Student: The target is a bulb-type lectin domain-containing protein from Selaginella moellendorffii.

Target sequence: MGVSIWFVRINSQYILIYNVQIMQSDCNLVLYRTSDNKPLWASRTDKKASGCYVLLQGNGNLVIFNDADVAVWDSDTIDVSSKDDEQYRLVTQNDGNVVIYTSDNKATWATHTVN

Starting nanobody, numbered sequentially along its chain: QVQLVESGGGLVQAGGSLRLSCAASGNTNVIGRMGWYRQTPGSQRELVATIKVSYGEFAGNTNYVDSVKGRFTISGDNAKNTVYLQMSSLKPEDTAVYYCNLYVLRGRPYPNVHYWGQGTQVTVSS

Predicted structure:
Amino acid sequence: MGVSIWFVRINSQYILIYNVQIMQSDCNLVLYRTSDNKPLWASRTDKKASGCYVLLQGNGNLVIFNDADVAVWDSDTIDVSSKDDEQYRLVTQNDGNVVIYTSDNKATWATHTVN
Amino acid sequence: QVQLVESGGGLVQAGGSLRLSCAASGNTNVIGRMGWYRQTPGSQRELVATIKVSYGEFAGNTNYVDSVKGRFTISGDNAKNTVYLQMSSLKPEDTAVYYCNLYVLRGRPYPNVHYWGQGTQVTVSS
């Protein structure tokens, strides 16, 4: 049993959503639609490790690490000009897309899961 | 521990070409980006070009600083653990020490890590 945490932006606020399951021990990050549990997107990192976790790093990169703290996947959105403490946001949108935004609202990555 | 060894620098006339090489050795089974920065005296190192690295493979996602787009090409050779910077249409403004860099993703609590080569001089004469 695994839990993935997603944020939804509503009226400039972020709300924590527990509607994505990370399958325990298979290390796959999956976005599910809550109405019917349909998988909309996956990192496809199943069977890569156990005890995986996901971080949005201060350089704008979304990274999955295994339990040995070794990276097994990333969004490949490192902003090499950033100082590692920039205010990036990972936003689960009402249209079903999940997007990384810069502090000035520029999109740098998405799941492309608009419904 | 990772070691990076650059080669291929030198003196070239404006409009000419050079190919830089950077061979990586040590623990290179990582995810991150590898590539090139350059530095002139009195300035900070400037990103030139990077390519995605995923467990010893160069995955084709490339980034370039605007001033070199269309003139420089970064590529990798998986078997040799080596990246190349093909530099064409060189300008005097490209004169700098070019440093190979490997940027490695690490989990908490560790920061991500840059590994640097020793640098190779590129001088473009008019």

Tutor: All the structures and binding outcomes here are computed rather than measured.

Student: The first trial mutates the binder with Arg106His and His114Asp. What is the predicted consequence for binding?

Tutor: None. In CDR3, Arg106 only grazes target Gln57, Phe65 and Asp69, while histidine makes a backbone hydrogen bond with Gln57. Position 114 has no lasting contact either way. The starting design remains the incumbent, our best so far.

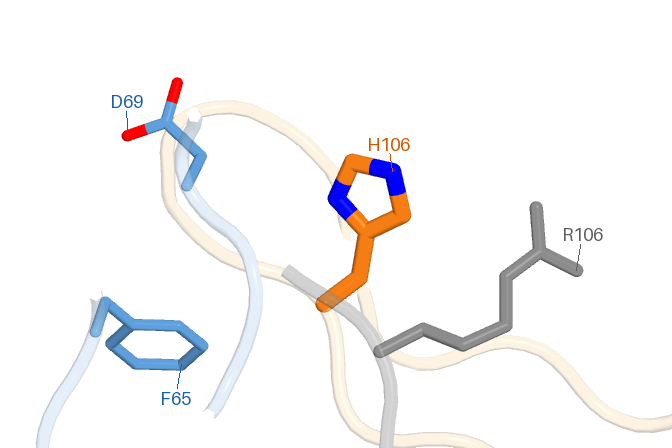
Arg106His near target Phe65 and Asp69, with the old side chain gray, the new one orange and target residues blue. Each close-up shows one of several predicted models, with close polar atoms joined by dashes; the text counts only contacts that most of the models share.

Student: Are Tyr103Arg and Leu105Asp predicted to weaken or strengthen binding?

Tutor: Weaken, greatly, with no reliable placement on the target. In the incumbent's CDR3, Tyr103 hydrogen-bonds to target Asn59 and touches Ile78, while Leu105 rests against target Val63, Ala71 and Asp74. Aspartate probably suits that partly greasy, partly acidic patch poorly.

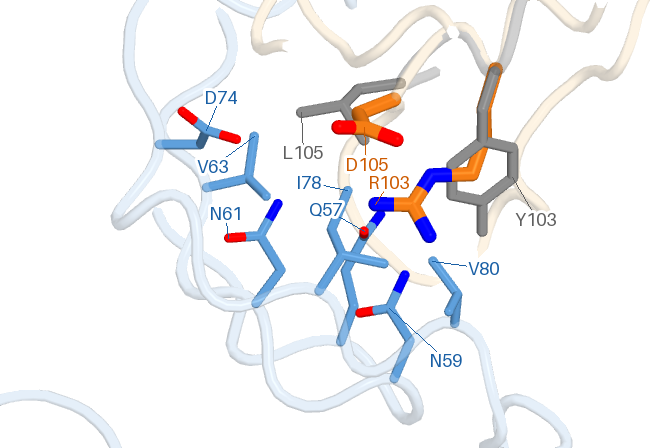
Tyr103Arg and Leu105Asp, overlaid on the earlier pose, near target Asn59, Val63, Asp74 and Ile78.

Student: Following Lys52Glu and Leu105Met, how does the binder compare with the incumbent?

Tutor: It is predicted to bind far worse, and its position is uncertain. Lys52 in CDR2 forms a salt bridge with target Asp74 and touches Asp76, so glutamate may be repelled. Methionine could also contribute.

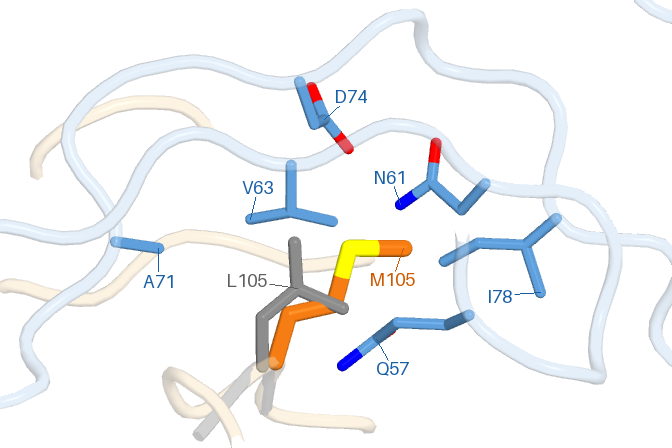
Leu105Met, overlaid on the earlier pose, near target Val63, Ala71 and Asp74.

Student: What is the predicted effect of Tyr55Asn with Gly107Tyr?

Tutor: Decline, a large one, with no trustworthy pose. Asparagine removes the CDR2 ring lying against target Val72. Gly107 in CDR3 makes a backbone-to-backbone hydrogen bond with target Asp69, an approach that a bulky side chain might obstruct.

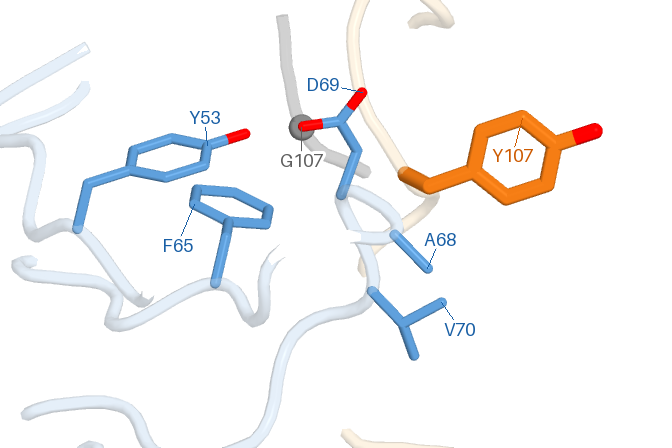
Gly107Tyr near target Tyr53, Phe65 and Asp69.

Student: Do Lys52Asn and Leu105Met weaken or strengthen predicted binding?

Tutor: They weaken it, and the placement is unreliable. Asparagine cannot keep the salt bridge to target Asp74. Still, with the same Met105, it fares less badly than glutamate, suggesting that a neutral residue costs less here than an acid.

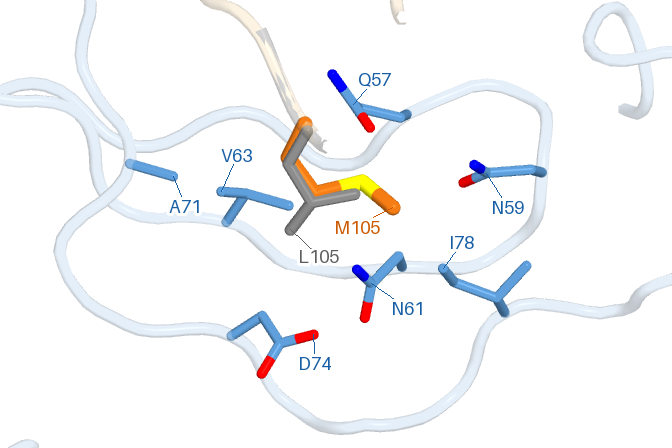
Leu105Met near target Val63, Ala71 and Asp74.

Student: How does a binder with Ile31Phe and Tyr103Glu compare?

Tutor: It is expected to bind comparably, so the incumbent stays. In CDR1, phenylalanine keeps isoleucine's contacts with target Ala71 and Val72 and also reaches Trp73 and Asp74. Glu103 still hydrogen-bonds to target Asn59 but leaves Ile78. Binder Arg108 settles against target Tyr53, but other contacts disappear: binder Asn61 with target Asp76, binder Leu105 with target Ala71, and binder Gly107's bond to target Asp69. Gains and losses may cancel.

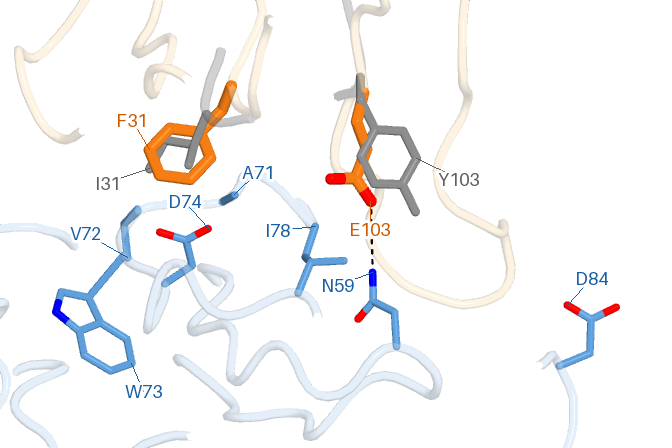
Ile31Phe and Tyr103Glu near target Asn59, Val72, Trp73 and Ile78.

Student: A verdict on the predicted effect of Ile31Val and Gly107Asp?

Tutor: Decline. It is steep, and no dependable pose emerges. Valine offers target Ala71 and Val72 less surface, while aspartate puts negative charge where the binder's backbone meets target Asp69. Either could hurt.

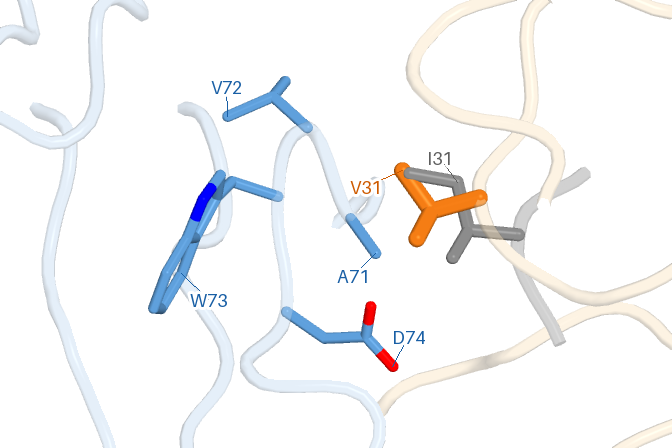
Ile31Val near target Ala71, Val72 and Trp73.

Student: Should Ile31Asn and Tyr103Gly weaken or strengthen binding?

Tutor: Weaken, by prediction, with the pose unresolved. Asparagine is a polar partner for the nonpolar target Ala71 and Val72, and glycine has no side chain to reach target Asn59 or Ile78. Both plausibly give up useful contact.

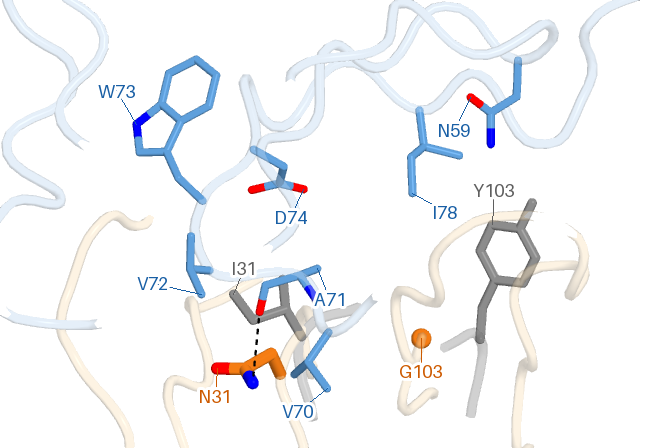
Ile31Asn and Tyr103Gly near target Asn59, Ala71, Val72 and Ile78.

Student: With Lys52Arg and Gly107His, how does the binder stand against the incumbent?

Tutor: Its predicted binding is much worse, without a convincing placement. Arginine preserves the positive charge facing target Asp74, so I suspect its different shape, or histidine crowding the backbone bond to target Asp69.

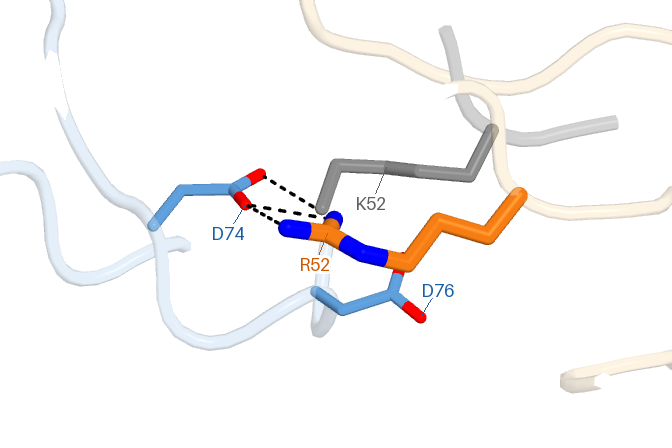
Lys52Arg near target Asp74 and Asp76.

Student: What is predicted for Tyr103Glu with Arg106His?

Tutor: Decline. Each appeared earlier in a pair that held steady, with glutamate still reaching target Asn59 and histidine reaching Gln57. Together they yield no reliable pose, and the contacts don't explain why.

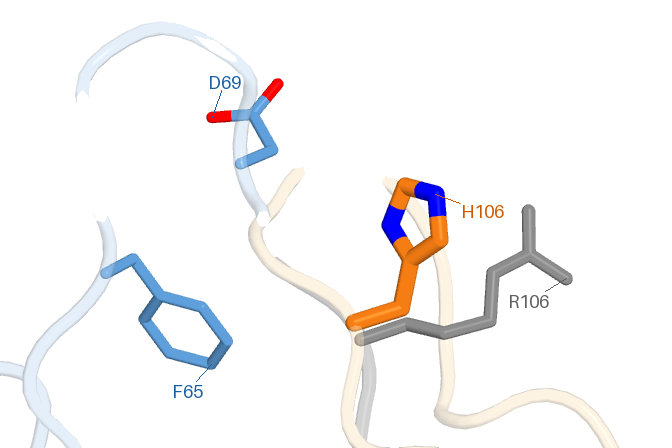
Arg106His near target Phe65 and Asp69.

Student: Do Arg33Val and Gly107Tyr weaken or strengthen modelled binding?

Tutor: They weaken it sharply, leaving the pose in doubt. Arg33 in CDR1 forms a salt bridge with target Asp76 and touches Ile78. Valine cannot supply that charge, and tyrosine may again crowd target Asp69.

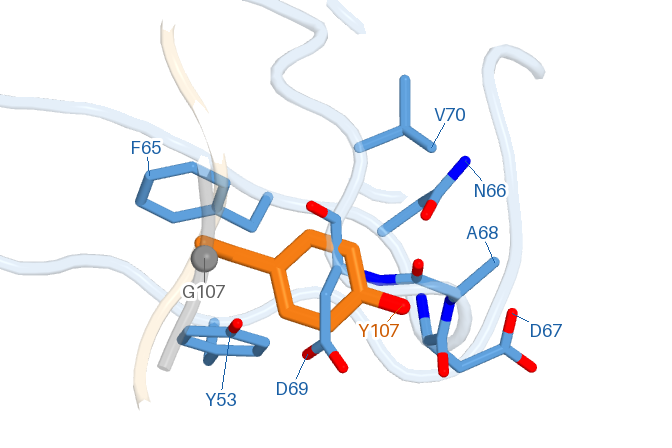
Gly107Tyr, overlaid on the earlier pose, near target Tyr53, Phe65 and Asp69.

Student: Following Tyr55Phe and Tyr103Leu, how does the binder compare?

Tutor: It is predicted to bind better and becomes the incumbent, carrying both mutations forward. Phe55 keeps the ring against target Val72, so the hydroxyl seems dispensable. Leu103 gives up the hydrogen bond to target Asn59 and only brushes Ile78. These contacts don't explain the gain, and neither mutation can take sole credit.

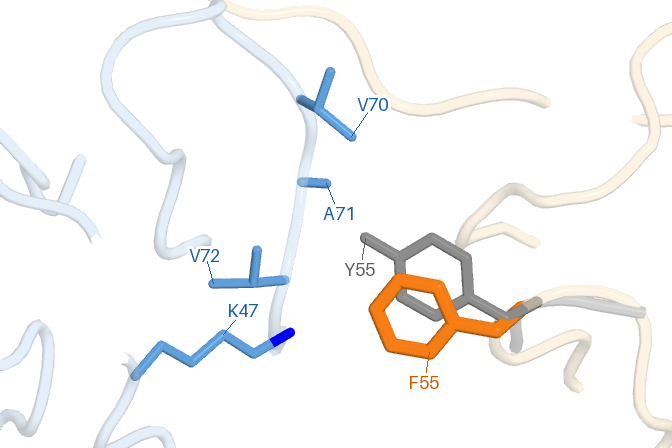
Tyr55Phe near target Val70, Ala71 and Val72.

Student: A verdict on the predicted consequence of adding Ile31Phe and Gly107Lys?

Tutor: Decline, and a severe one. Phe31 adds target Asp74 to isoleucine's contacts. Lys107 touches target Phe65 and forms a salt bridge with Asp69, but the backbone bond goes. Binder Arg33 gains contact with target Asp74 and Asp76, while binder Lys52 and Asn61 lose Asp76, and binder Leu47 loses target Val80. Since Phe31 was tolerated in another pairing, lysine is the likelier cause.

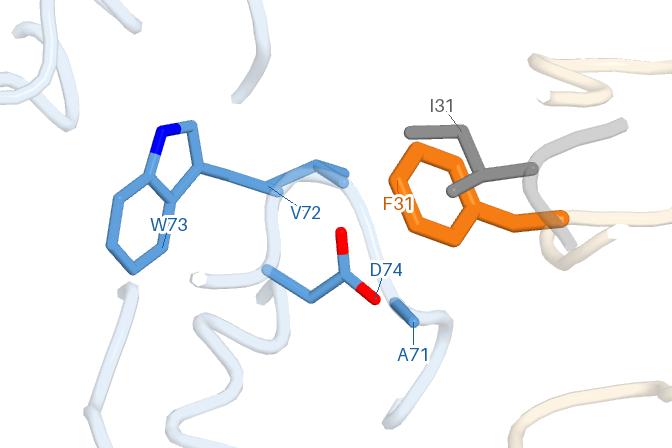
Ile31Phe near target Ala71, Val72, Trp73 and Asp74.

Student: Are Arg33His and Leu105Phe expected to weaken or strengthen binding?

Tutor: Weaken, substantially, with no credible pose. Histidine is shorter than arginine and mostly neutral, a poor substitute in the salt bridge to target Asp76. Phenylalanine may be too bulky for leucine's place against target Val63 and Ala71.

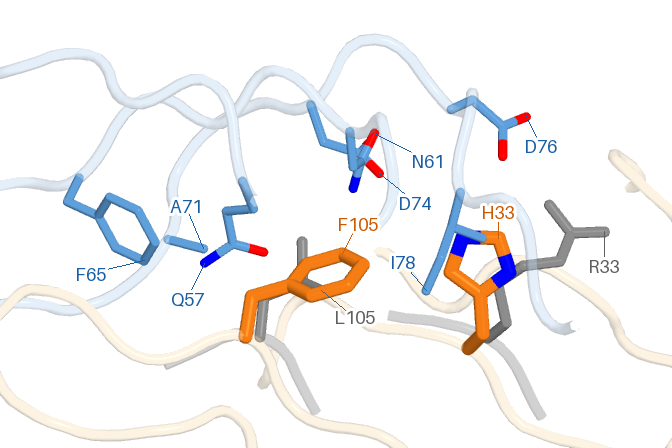
Arg33His and Leu105Phe near target Ala71, Asp74, Asp76 and Ile78.

Student: How does the binder compare after Leu103Glu and Arg106Val?

Tutor: It is predicted to bind far worse and cannot be placed reliably. Both original residues only skim the target, so lost contacts explain little. The pair does make CDR3 more negative against an acidic surface, which may matter.

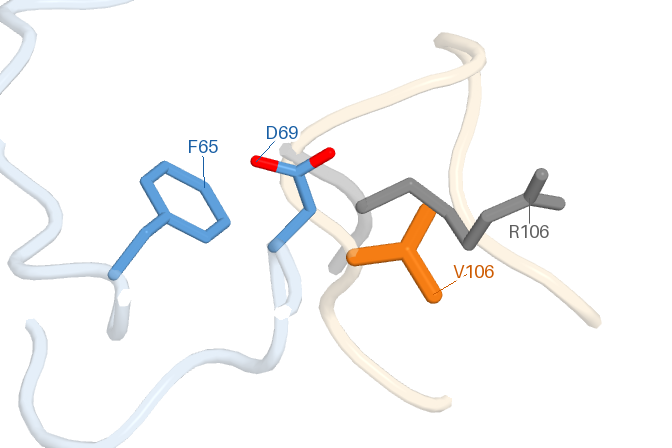
Arg106Val near target Phe65 and Asp69.

Student: What is the predicted effect of Arg106His and Pro111Gly?

Tutor: Improvement. Both carry into the new incumbent. His106 rests against target Asp69, which arginine only grazed, and binder Arg108 gains a salt bridge to Asp69 while leaving target Leu55. Position 111 makes no lasting contact before or after, but glycine may let CDR3 settle differently. Neither mutation is tested alone.

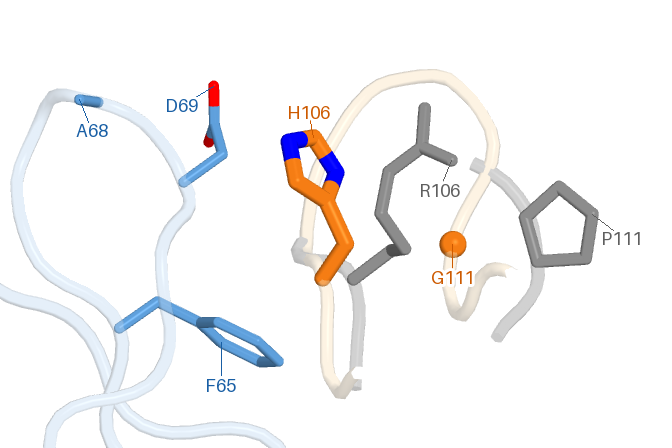
Arg106His and Pro111Gly near target Phe65, Ala68 and Asp69.

Student: Which design is best overall?

Tutor: This incumbent, with Tyr55Phe, Tyr103Leu, Arg106His and Pro111Gly. It is predicted to bind far better than the start, with moderate confidence in the modelled interface.

Final sequence: QVQLVESGGGLVQAGGSLRLSCAASGNTNVIGRMGWYRQTPGSQRELVATIKVSFGEFAGNTNYVDSVKGRFTISGDNAKNTVYLQMSSLKPEDTAVYYCNLLVLHGRPYGNVHYWGQGTQVTVSS

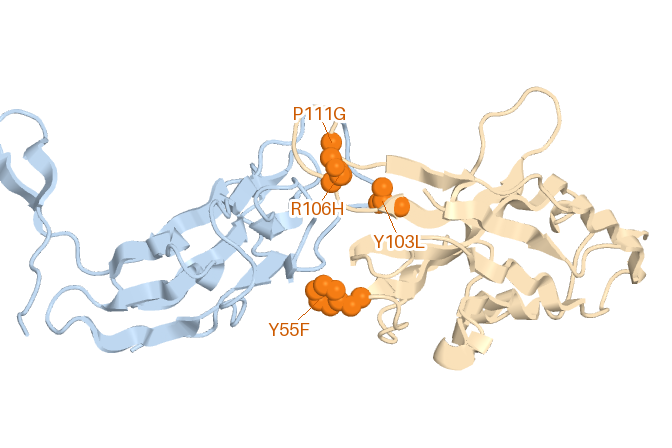
The final complex, with the target pale blue, the binder pale orange and side chains differing from the start as orange spheres.

Student: What does this target want from a binder?

Tutor: The predictions favor positive side chains facing its aspartates: binder Arg33 at target Asp76, Lys52 at Asp74 and Asp76, and Arg108 at Asp69. They favor nonpolar ones over its hydrophobic patch: binder Ile31 and Phe55 at target Val72, and Leu105 at Val63 and Ala71. Binder Asn61 and Asn112 add hydrogen bonds to target Asp76 and Gln57, respectively, and binder Gly107 holds its backbone against target Asp69.

Mutations come in pairs, so individual blame is tentative. Still, every variant that replaces binder Arg33, Lys52, Leu105 or Gly107 fares worse. The predictions favor keeping those residues, and especially avoiding an acid at 52 or any side chain at 107, while leaving more room for change at the binder's lightly engaged positions 103, 106 and 111.